# Shaping a minibinder against a ricin B lectin domain

The surface covered by this 67-residue minibinder lay on a ricin B lectin domain-containing protein from Streptomyces. It combined a patch of aromatic and aliphatic side chains with strands and loops offering backbone hydrogen bonds.

Target sequence: MNHKLKTLTTAATGAVALVVMSVTPSQADTAHIYKNRHTGLCLAGKDRTVSQYDCSLAGTSSPRTGWTTSVVDPRYGFAMIRHEATGLCLDTNGSSVYLSGCSDQDLGQVWTFGSDGAMSPVAFGTRLTGWNDGGVSVRPAGDVDVVNKQKWDAV

Starting binder: MSSSILERIMEAAVGSGKPAYLVLSSAGMIFVSERPDGDDPDAEIVPVVEDNIDEALRRADAFAARR

Backbone model:
Amino acid sequence: MNHKLKTLTTAATGAVALVVMSVTPSQADTAHIYKNRHTGLCLAGKDRTVSQYDCSLAGTSSPRTGWTTSVVDPRYGFAMIRHEATGLCLDTNGSSVYLSGCSDQDLGQVWTFGSDGAMSPVAFGTRLTGWNDGGVSVRPAGDVDVVNKQKWDAV
Amino acid sequence: MSSSILERIMEAAVGSGKPAYLVLSSAGMIFVSERPDGDDPDAEIVPVVEDNIDEALRRADAFAARR
Repeated sequence: MNHKLKTLTTAATGAVALVVMSVTPSQADTAHIYKNRHTGLCLAGKDRTVSQYDCSLAGTSSPRTGWTTSVVDPRYGFAMIRHEATGLCLDTNGSSVYLSGCSDQDLGQVWTFGSDGAMSPVAFGTRLTGWNDGGVSVRPAGDVDVVNKQKWDAV
Repeated sequence: MSSSILERIMEAAVGSGKPAYLVLSSAGMIFVSERPDGDDPDAEIVPVVEDNIDEALRRADAFAARR
């Protein structure tokens, strides 16, 4: 019995993997680093502060660049973006960007991703913007001197 | 439950008493409080008012289906 079940489980494991692949287009929780197309720096967090930092460095006291994207509305592709080192979520008030305790009731924590590289808080109609000094905020589309400050690559 | 995140944003906008605009573009699906200038020829701008939340949701569904 156990030998037959293990053999059938191996074949069923293949079918189970196919079912997992069909759950969401973006997978349930996906680990990312988000690199700004202009600055070449990566989205980073430390305590409640969001900034940009070197994409390859991970000191214990440095800002950390690991994020997990979790789909919260698969119909429209809305997601929350959780900072792995702190467990807090990317948040905005429509101007500032910071980390807060994760809540899908906080509409400032709901993000969409554009095919043009935009990362946008759905409720505020702005774009995540990386500045040359390493700062991060949200600004209206095109409210920058170089459009690539508002474009990010998930790596 | 009928309380999708998008529906909650629309209901909050309507409850504020000010018009809001759902912008459907290559940047995704986002809300703005001022009508965009229309510089993006591919952007679809859907006013969100009391009487058209269902229509705005239908427009959002069509956009999501073609992405």

The binder's first helix rested on the target's Tyr76, Phe78 and Leu107, its second strand paired with Val122 and Gly125, and its second helix met Arg75 and Tyr76. All structures and binding changes here were computed, not measured in a laboratory. Each step made one mutation in the baseline, the best binder so far.

## 1. L6M

The binder's Leu6, in the first helix, packed against the target's Tyr76 and Phe78. L6M was predicted to make a tighter binder and became the baseline. Methionine kept the same partners, and binder Phe31 gained packing on Val122. Its flexibility may have suited the aromatic patch in this pose.

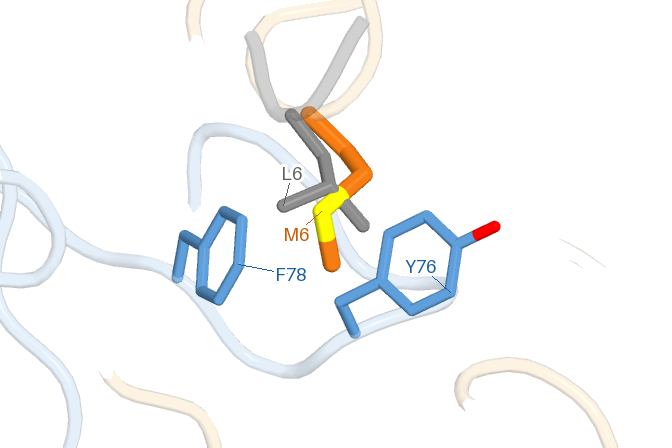
L6M beside Tyr76 and Phe78, with the old side chain gray, the new one orange and target residues blue. These views use one predicted model apiece and draw its polar contacts as dashes; the text goes by what most predictions agree on, which may be fewer bonds.

## 2. A27L

The binder's loop residue Ala27 only grazed the target around Gly114 and Asp116. A27L compromised the modelled affinity. Leu27 took over backbone bonding to Ser115 and packing on Asp116 from binder Ser26, suggesting that the bulkier side chain displaced the loop.

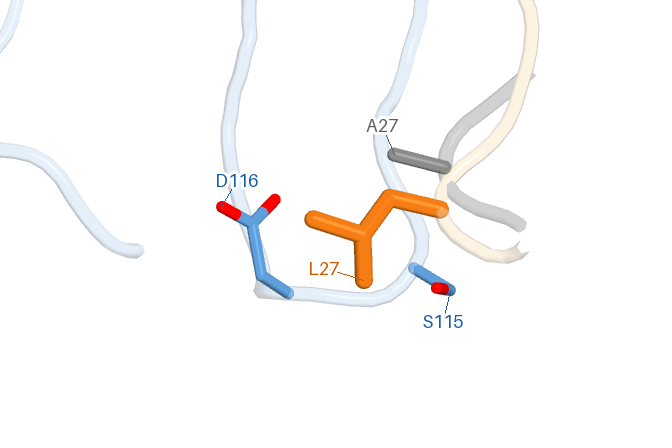
A27L near Ser115 and Asp116, with the old binder laid onto the new pose.

## 3. R8F

Arg8, in the binder's first helix, hydrogen-bonded to the target's Gln105 and Asp104 backbone. The R8F variant's predicted grip was about the same, so arginine stayed. Phenylalanine gave up those bonds and lay against Leu107, apparently an even trade of polar for hydrophobic contact.

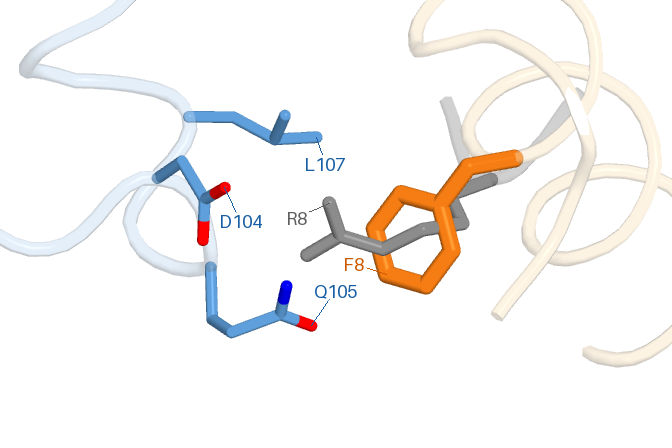
R8F with target Asp104, Gln105 and Leu107.

## 4. I9V

Next along the helix, Ile9 nestled against the target's Leu107, Val122 and Ala123. I9V gave a looser binder in the prediction. Valine no longer reached Ala123, and binder Ser26 lost its bond to Asp116. The shorter side chain probably underfilled this hydrophobic site.

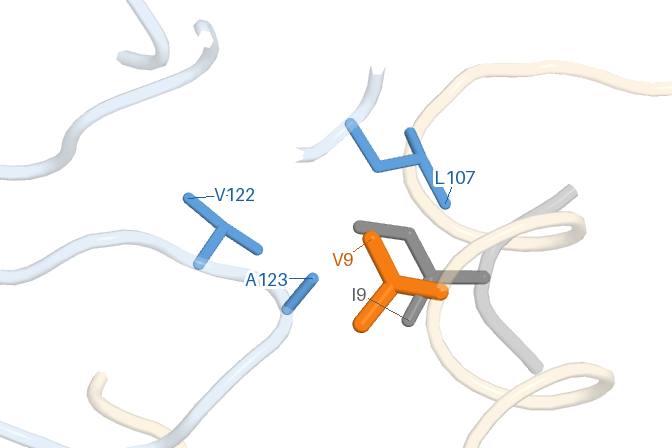
I9V with target Leu107, Val122 and Ala123.

## 5. S26N

The binder's loop residue Ser26 made backbone bonds with the target's Ser115 and Asp116, plus a further hydrogen bond to Asp116. S26N conserved the computed affinity and was not kept. Asparagine lost that further bond but retained the backbone ones, which suggested that the main chain mattered more here.

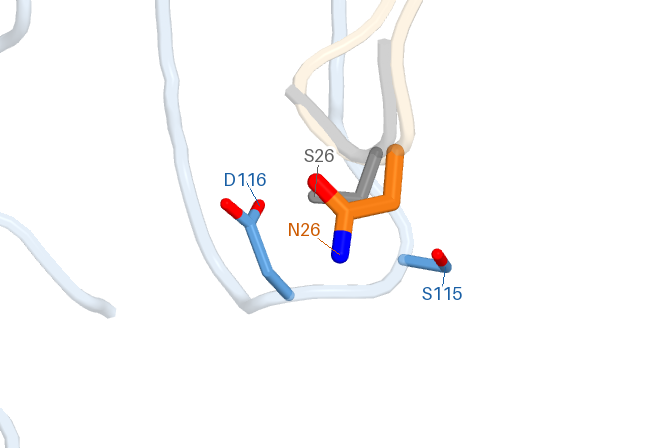
S26N with target Ser115 and Asp116.

## 6. I9F

The binder's Ile9, against Leu107, Val122 and Ala123, was next replaced by an aromatic residue. The I9F variant's modelled grip was no tighter or looser, and isoleucine remained. The ring additionally reached the target's Phe78 and Val110, but binder Phe31 and Val32 lost packing on Ala123 and Gly125, perhaps cancelling the gain.

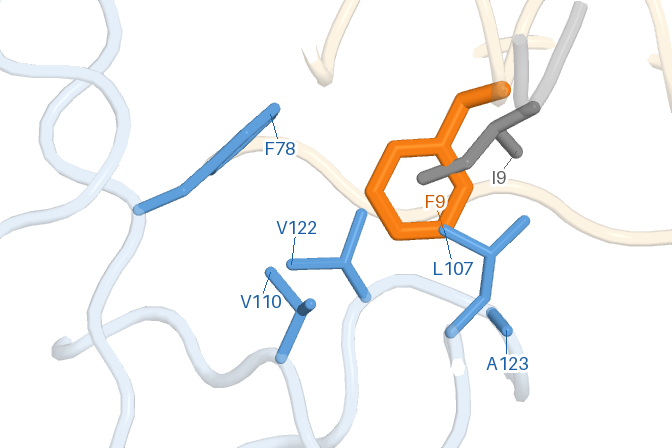
I9F among target Phe78, Leu107, Val110, Val122 and Ala123.

## 7. A27G

A27G removed the binder methyl group that lay near the target's Gly114 and Asp116. The binder was predicted to be neither tighter nor looser, leaving the baseline unchanged. Glycine skimmed much the same surface, so the methyl group seemed to contribute little.

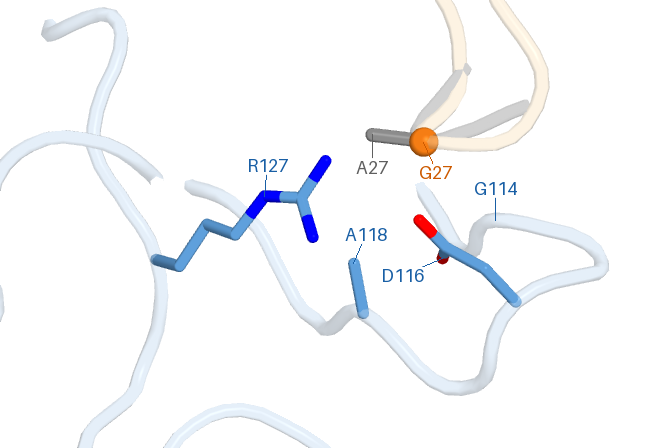
A27G near target Gly114, Asp116, Ala118 and Arg127.

## 8. A27E

A27E put a negative charge where the binder's Ala27 had brushed the target around Asp116. The computed affinity fell. Glutamate found no lasting partner, while binder Ser26 lost packing on Asp116 and Arg67 lost its bond to Phe113. Size was a plausible cause, possibly compounded by repulsion from Asp116.

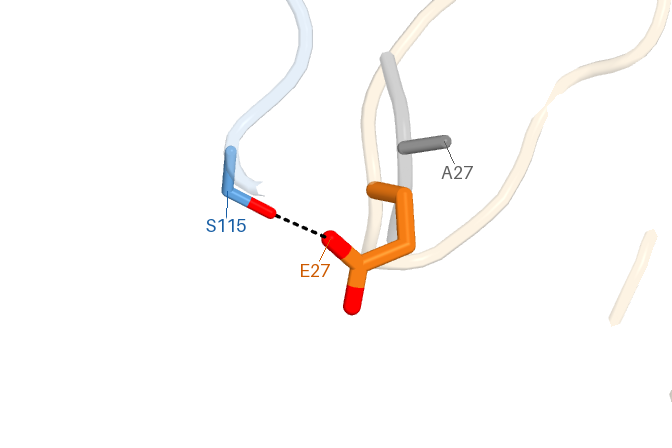
A27E near target Ser115, with the old binder laid onto the new pose.

## 9. A27V

A27V placed a branched side chain at the same lightly touching loop position. This variant's predicted grip was looser than the baseline's. Valine only grazed the target's Phe113 and Gly114, and binder Ser26 lost its bonds to Ser115. Alongside leucine and glutamate, this implied little room for anything larger than alanine.

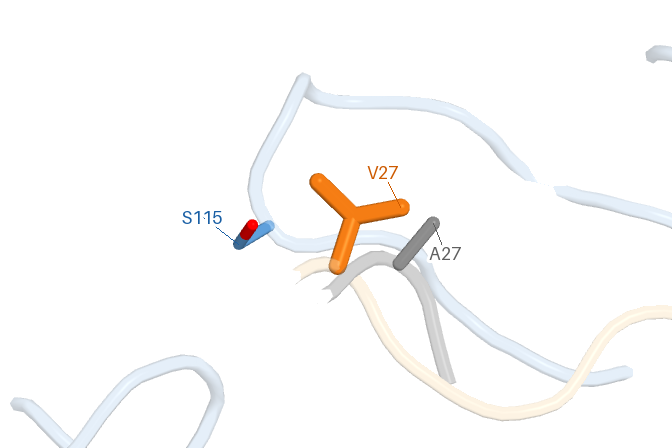
A27V near target Ser115, with the old binder laid onto the new pose.

## 10. M29D

Met29, in the binder's second strand, rested on the target's Tyr76 and Phe78. M29D was predicted to tighten binding and became the baseline.

The pose shifted. Asp29 hydrogen-bonded to the target's Thr112 and the backbone of Phe113 and Gly114, despite the like charge of nearby Asp116. Binder Ala27 replaced Ser26 as the partner of Ser115, and Ile30 moved onto Tyr76. A short polar side chain apparently favored a better seating of the strand.

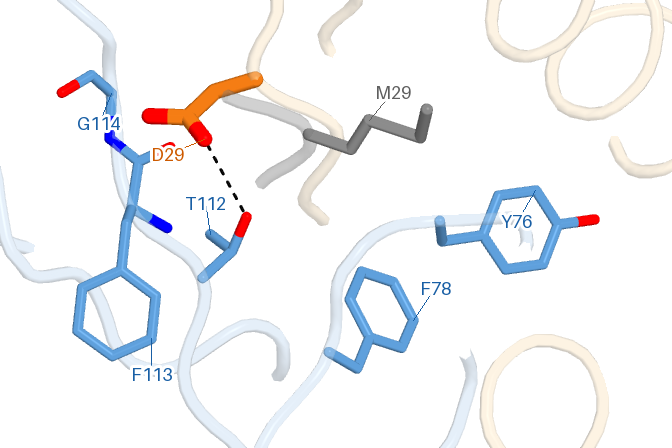
M29D with target Tyr76, Phe78, Thr112, Phe113 and Gly114.

## 11. D29Y

D29Y replaced the binder aspartate bonded to Thr112, Phe113 and Gly114. The modelled affinity was severely compromised. The pose shifted again, with Tyr29 lying on the target's Tyr76 and Phe78, as methionine had. Binder Ala27 let go of Ser115 and Ile30 left Tyr76, suggesting that a large side chain here favored the earlier seating.

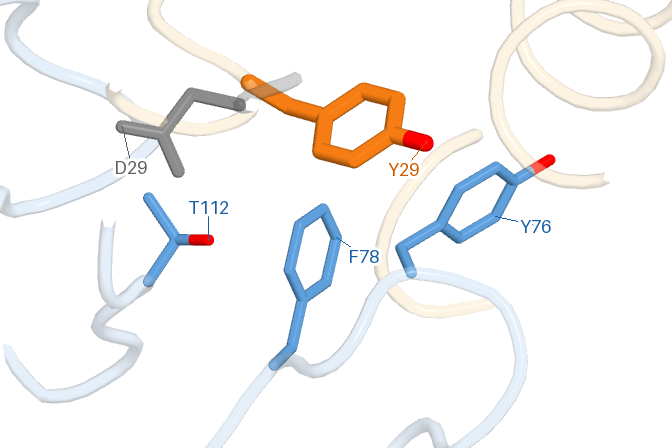
D29Y with target Tyr76, Phe78 and Thr112, the old binder laid onto the new pose.

## 12. I9L

The binder's Ile9 still sat against Leu107, Val122 and Ala123. The I9L variant's predicted grip was far looser. Leucine touched the same residues, so its own contacts did not explain the drop. Binder Val32 lost backbone pairing with Phe124 and Gly125, and Ala27 with Ser115, hinting that the different branching disturbed the wider fit.

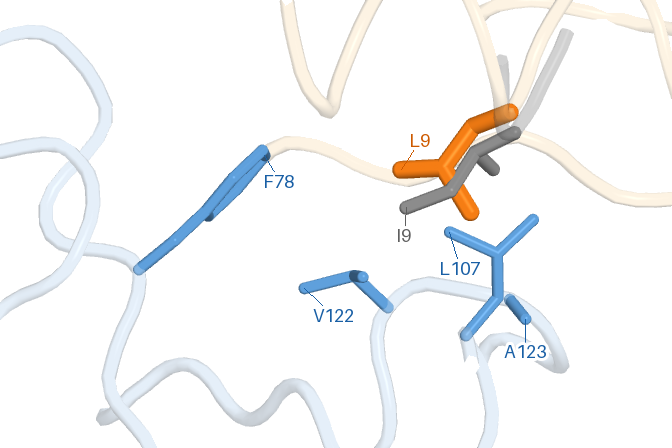
I9L with target Phe78, Leu107, Val122 and Ala123.

## 13. I30R

Ile30, in the binder's second strand, leaned on the target's Tyr76. I30R was predicted to make a much looser binder. No reliable pose emerged, so arginine's contacts were unknown. A long, charged side chain may have been hard to accommodate in this hydrophobic spot.

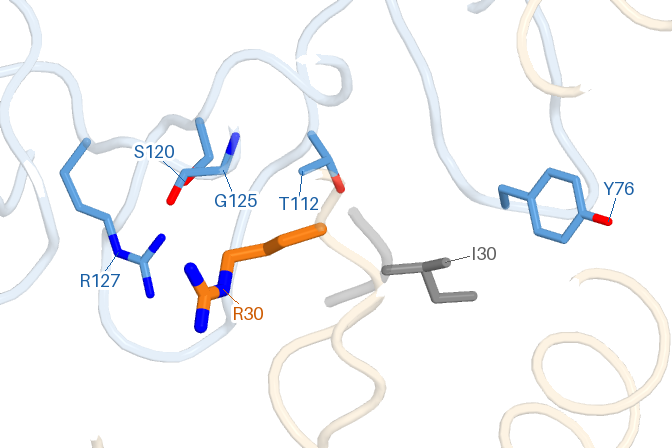
I30R laid onto the earlier design's pose, near target Tyr76, Thr112, Ser120, Gly125 and Arg127.

## 14. L57V

Leu57, in the binder's second helix, made only glancing contact with the target's Tyr76. L57V sharply reduced the computed affinity. Valine's contact was equally faint and offered no explanation, but binder Ala27 and Asp29 lost bonds to Ser115 and Gly114. Valine, a poorer helix former, may have unsettled the binder itself.

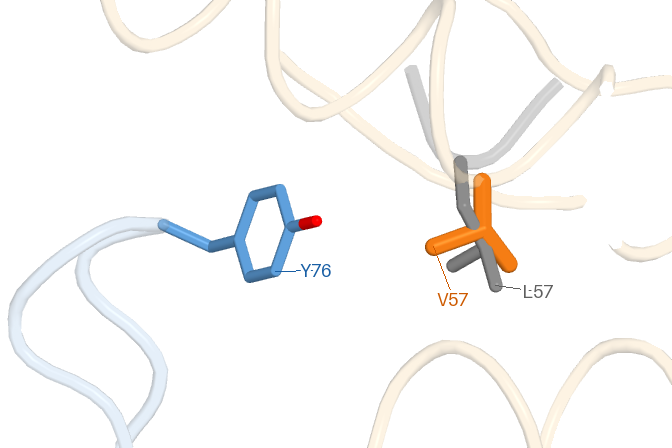
L57V beside target Tyr76.

## 15. R67N

The binder's terminal Arg67 now hydrogen-bonded to the backbone of the target's Arg75 and Tyr76. The R67N variant's modelled grip was much weaker. Asparagine made no persistent contact, probably being too short to reach, and binder Ala27 and Asp29 again lost bonds to Ser115 and Gly114.

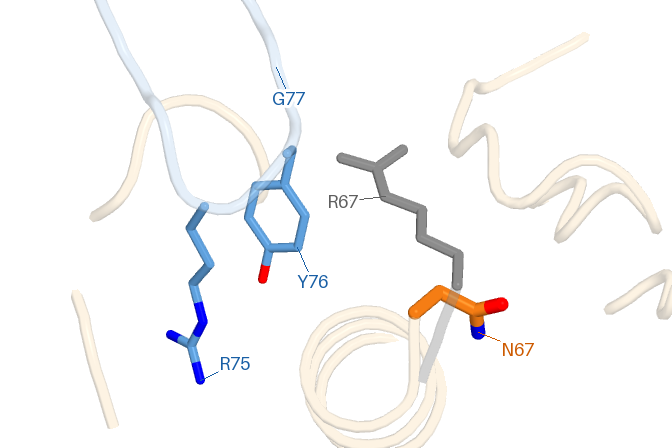
R67N near target Arg75, Tyr76 and Gly77.

## 16. M6L

The binder's Met6 lay on Tyr76 and Phe78, and M6L restored the starting residue. It was predicted to make a far tighter binder and became the baseline.

Leucine kept the same partners, while binder Ile30 gained packing on Phe78, Asp29 on Phe113 and Ala27 on Gly114. This apparently outweighed lost bonds to Gly114 and Phe124. Since methionine had been preferred in step 1, the better residue here seemed to depend on the pose set by position 29.

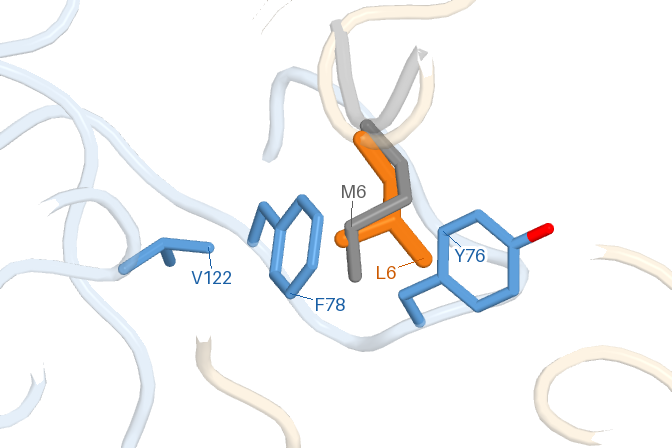
M6L with target Tyr76, Phe78 and Val122.

## 17. A27G

The binder's Ala27 now packed against the target's Gly114 and Asp116 and bonded to Ser115 through its backbone. A27G conserved the predicted affinity, so alanine stayed. Glycine lost the packing but kept the bonds, again suggesting that the methyl group was dispensable.

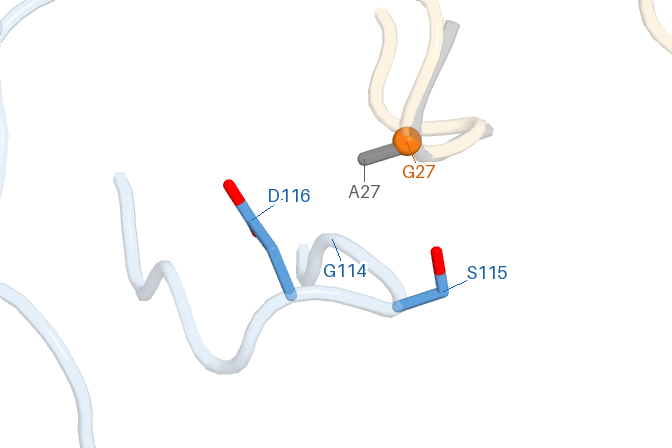
A27G with target Gly114, Ser115 and Asp116.

## What the target wanted from a binder

The best design came from step 16, with a confidently modelled interface and far better predicted binding than the start. Because position 6 had reverted, M29D was its only net mutation.

Final binder: MSSSILERIMEAAVGSGKPAYLVLSSAGDIFVSERPDGDDPDAEIVPVVEDNIDEALRRADAFAARR

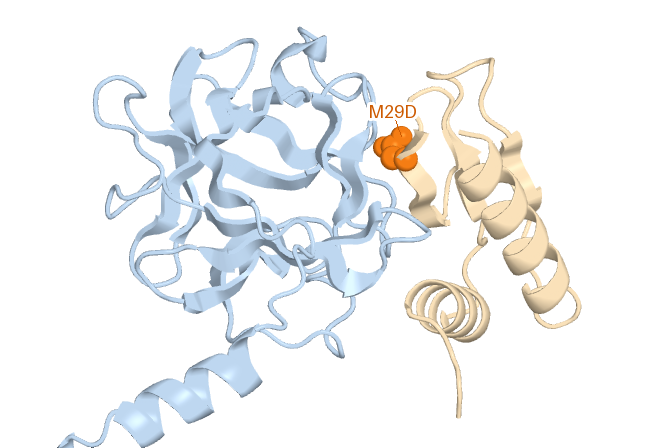
The final complex, with the target pale blue, the binder pale orange and the side chain that differs from the start as orange spheres.

The predictions favored a short polar residue, aspartate, at binder position 29, against the target's Thr112 to Gly114. With it in place, they favored Leu6 and Ile30 on Tyr76 and Phe78, and Ile9 on Leu107, Val122 and Ala123. Position 27 needed alanine or glycine, with its backbone bonded to Ser115. The long Arg67 was preferred for reaching the backbone of Arg75 and Tyr76, and Leu57 mattered despite little direct contact.

The binder's Val32 backbone pairing and Asp61 salt bridge to Arg75 also supported the final model, though neither position was mutated. Positions 8 and 26 tolerated the substitutions tried in the earlier pose.

The predictions argued against large side chains at 27 or 29, valine or leucine at 9, arginine at 30, and shortening at 57 or 67. They also favored retesting earlier choices whenever the pose shifted.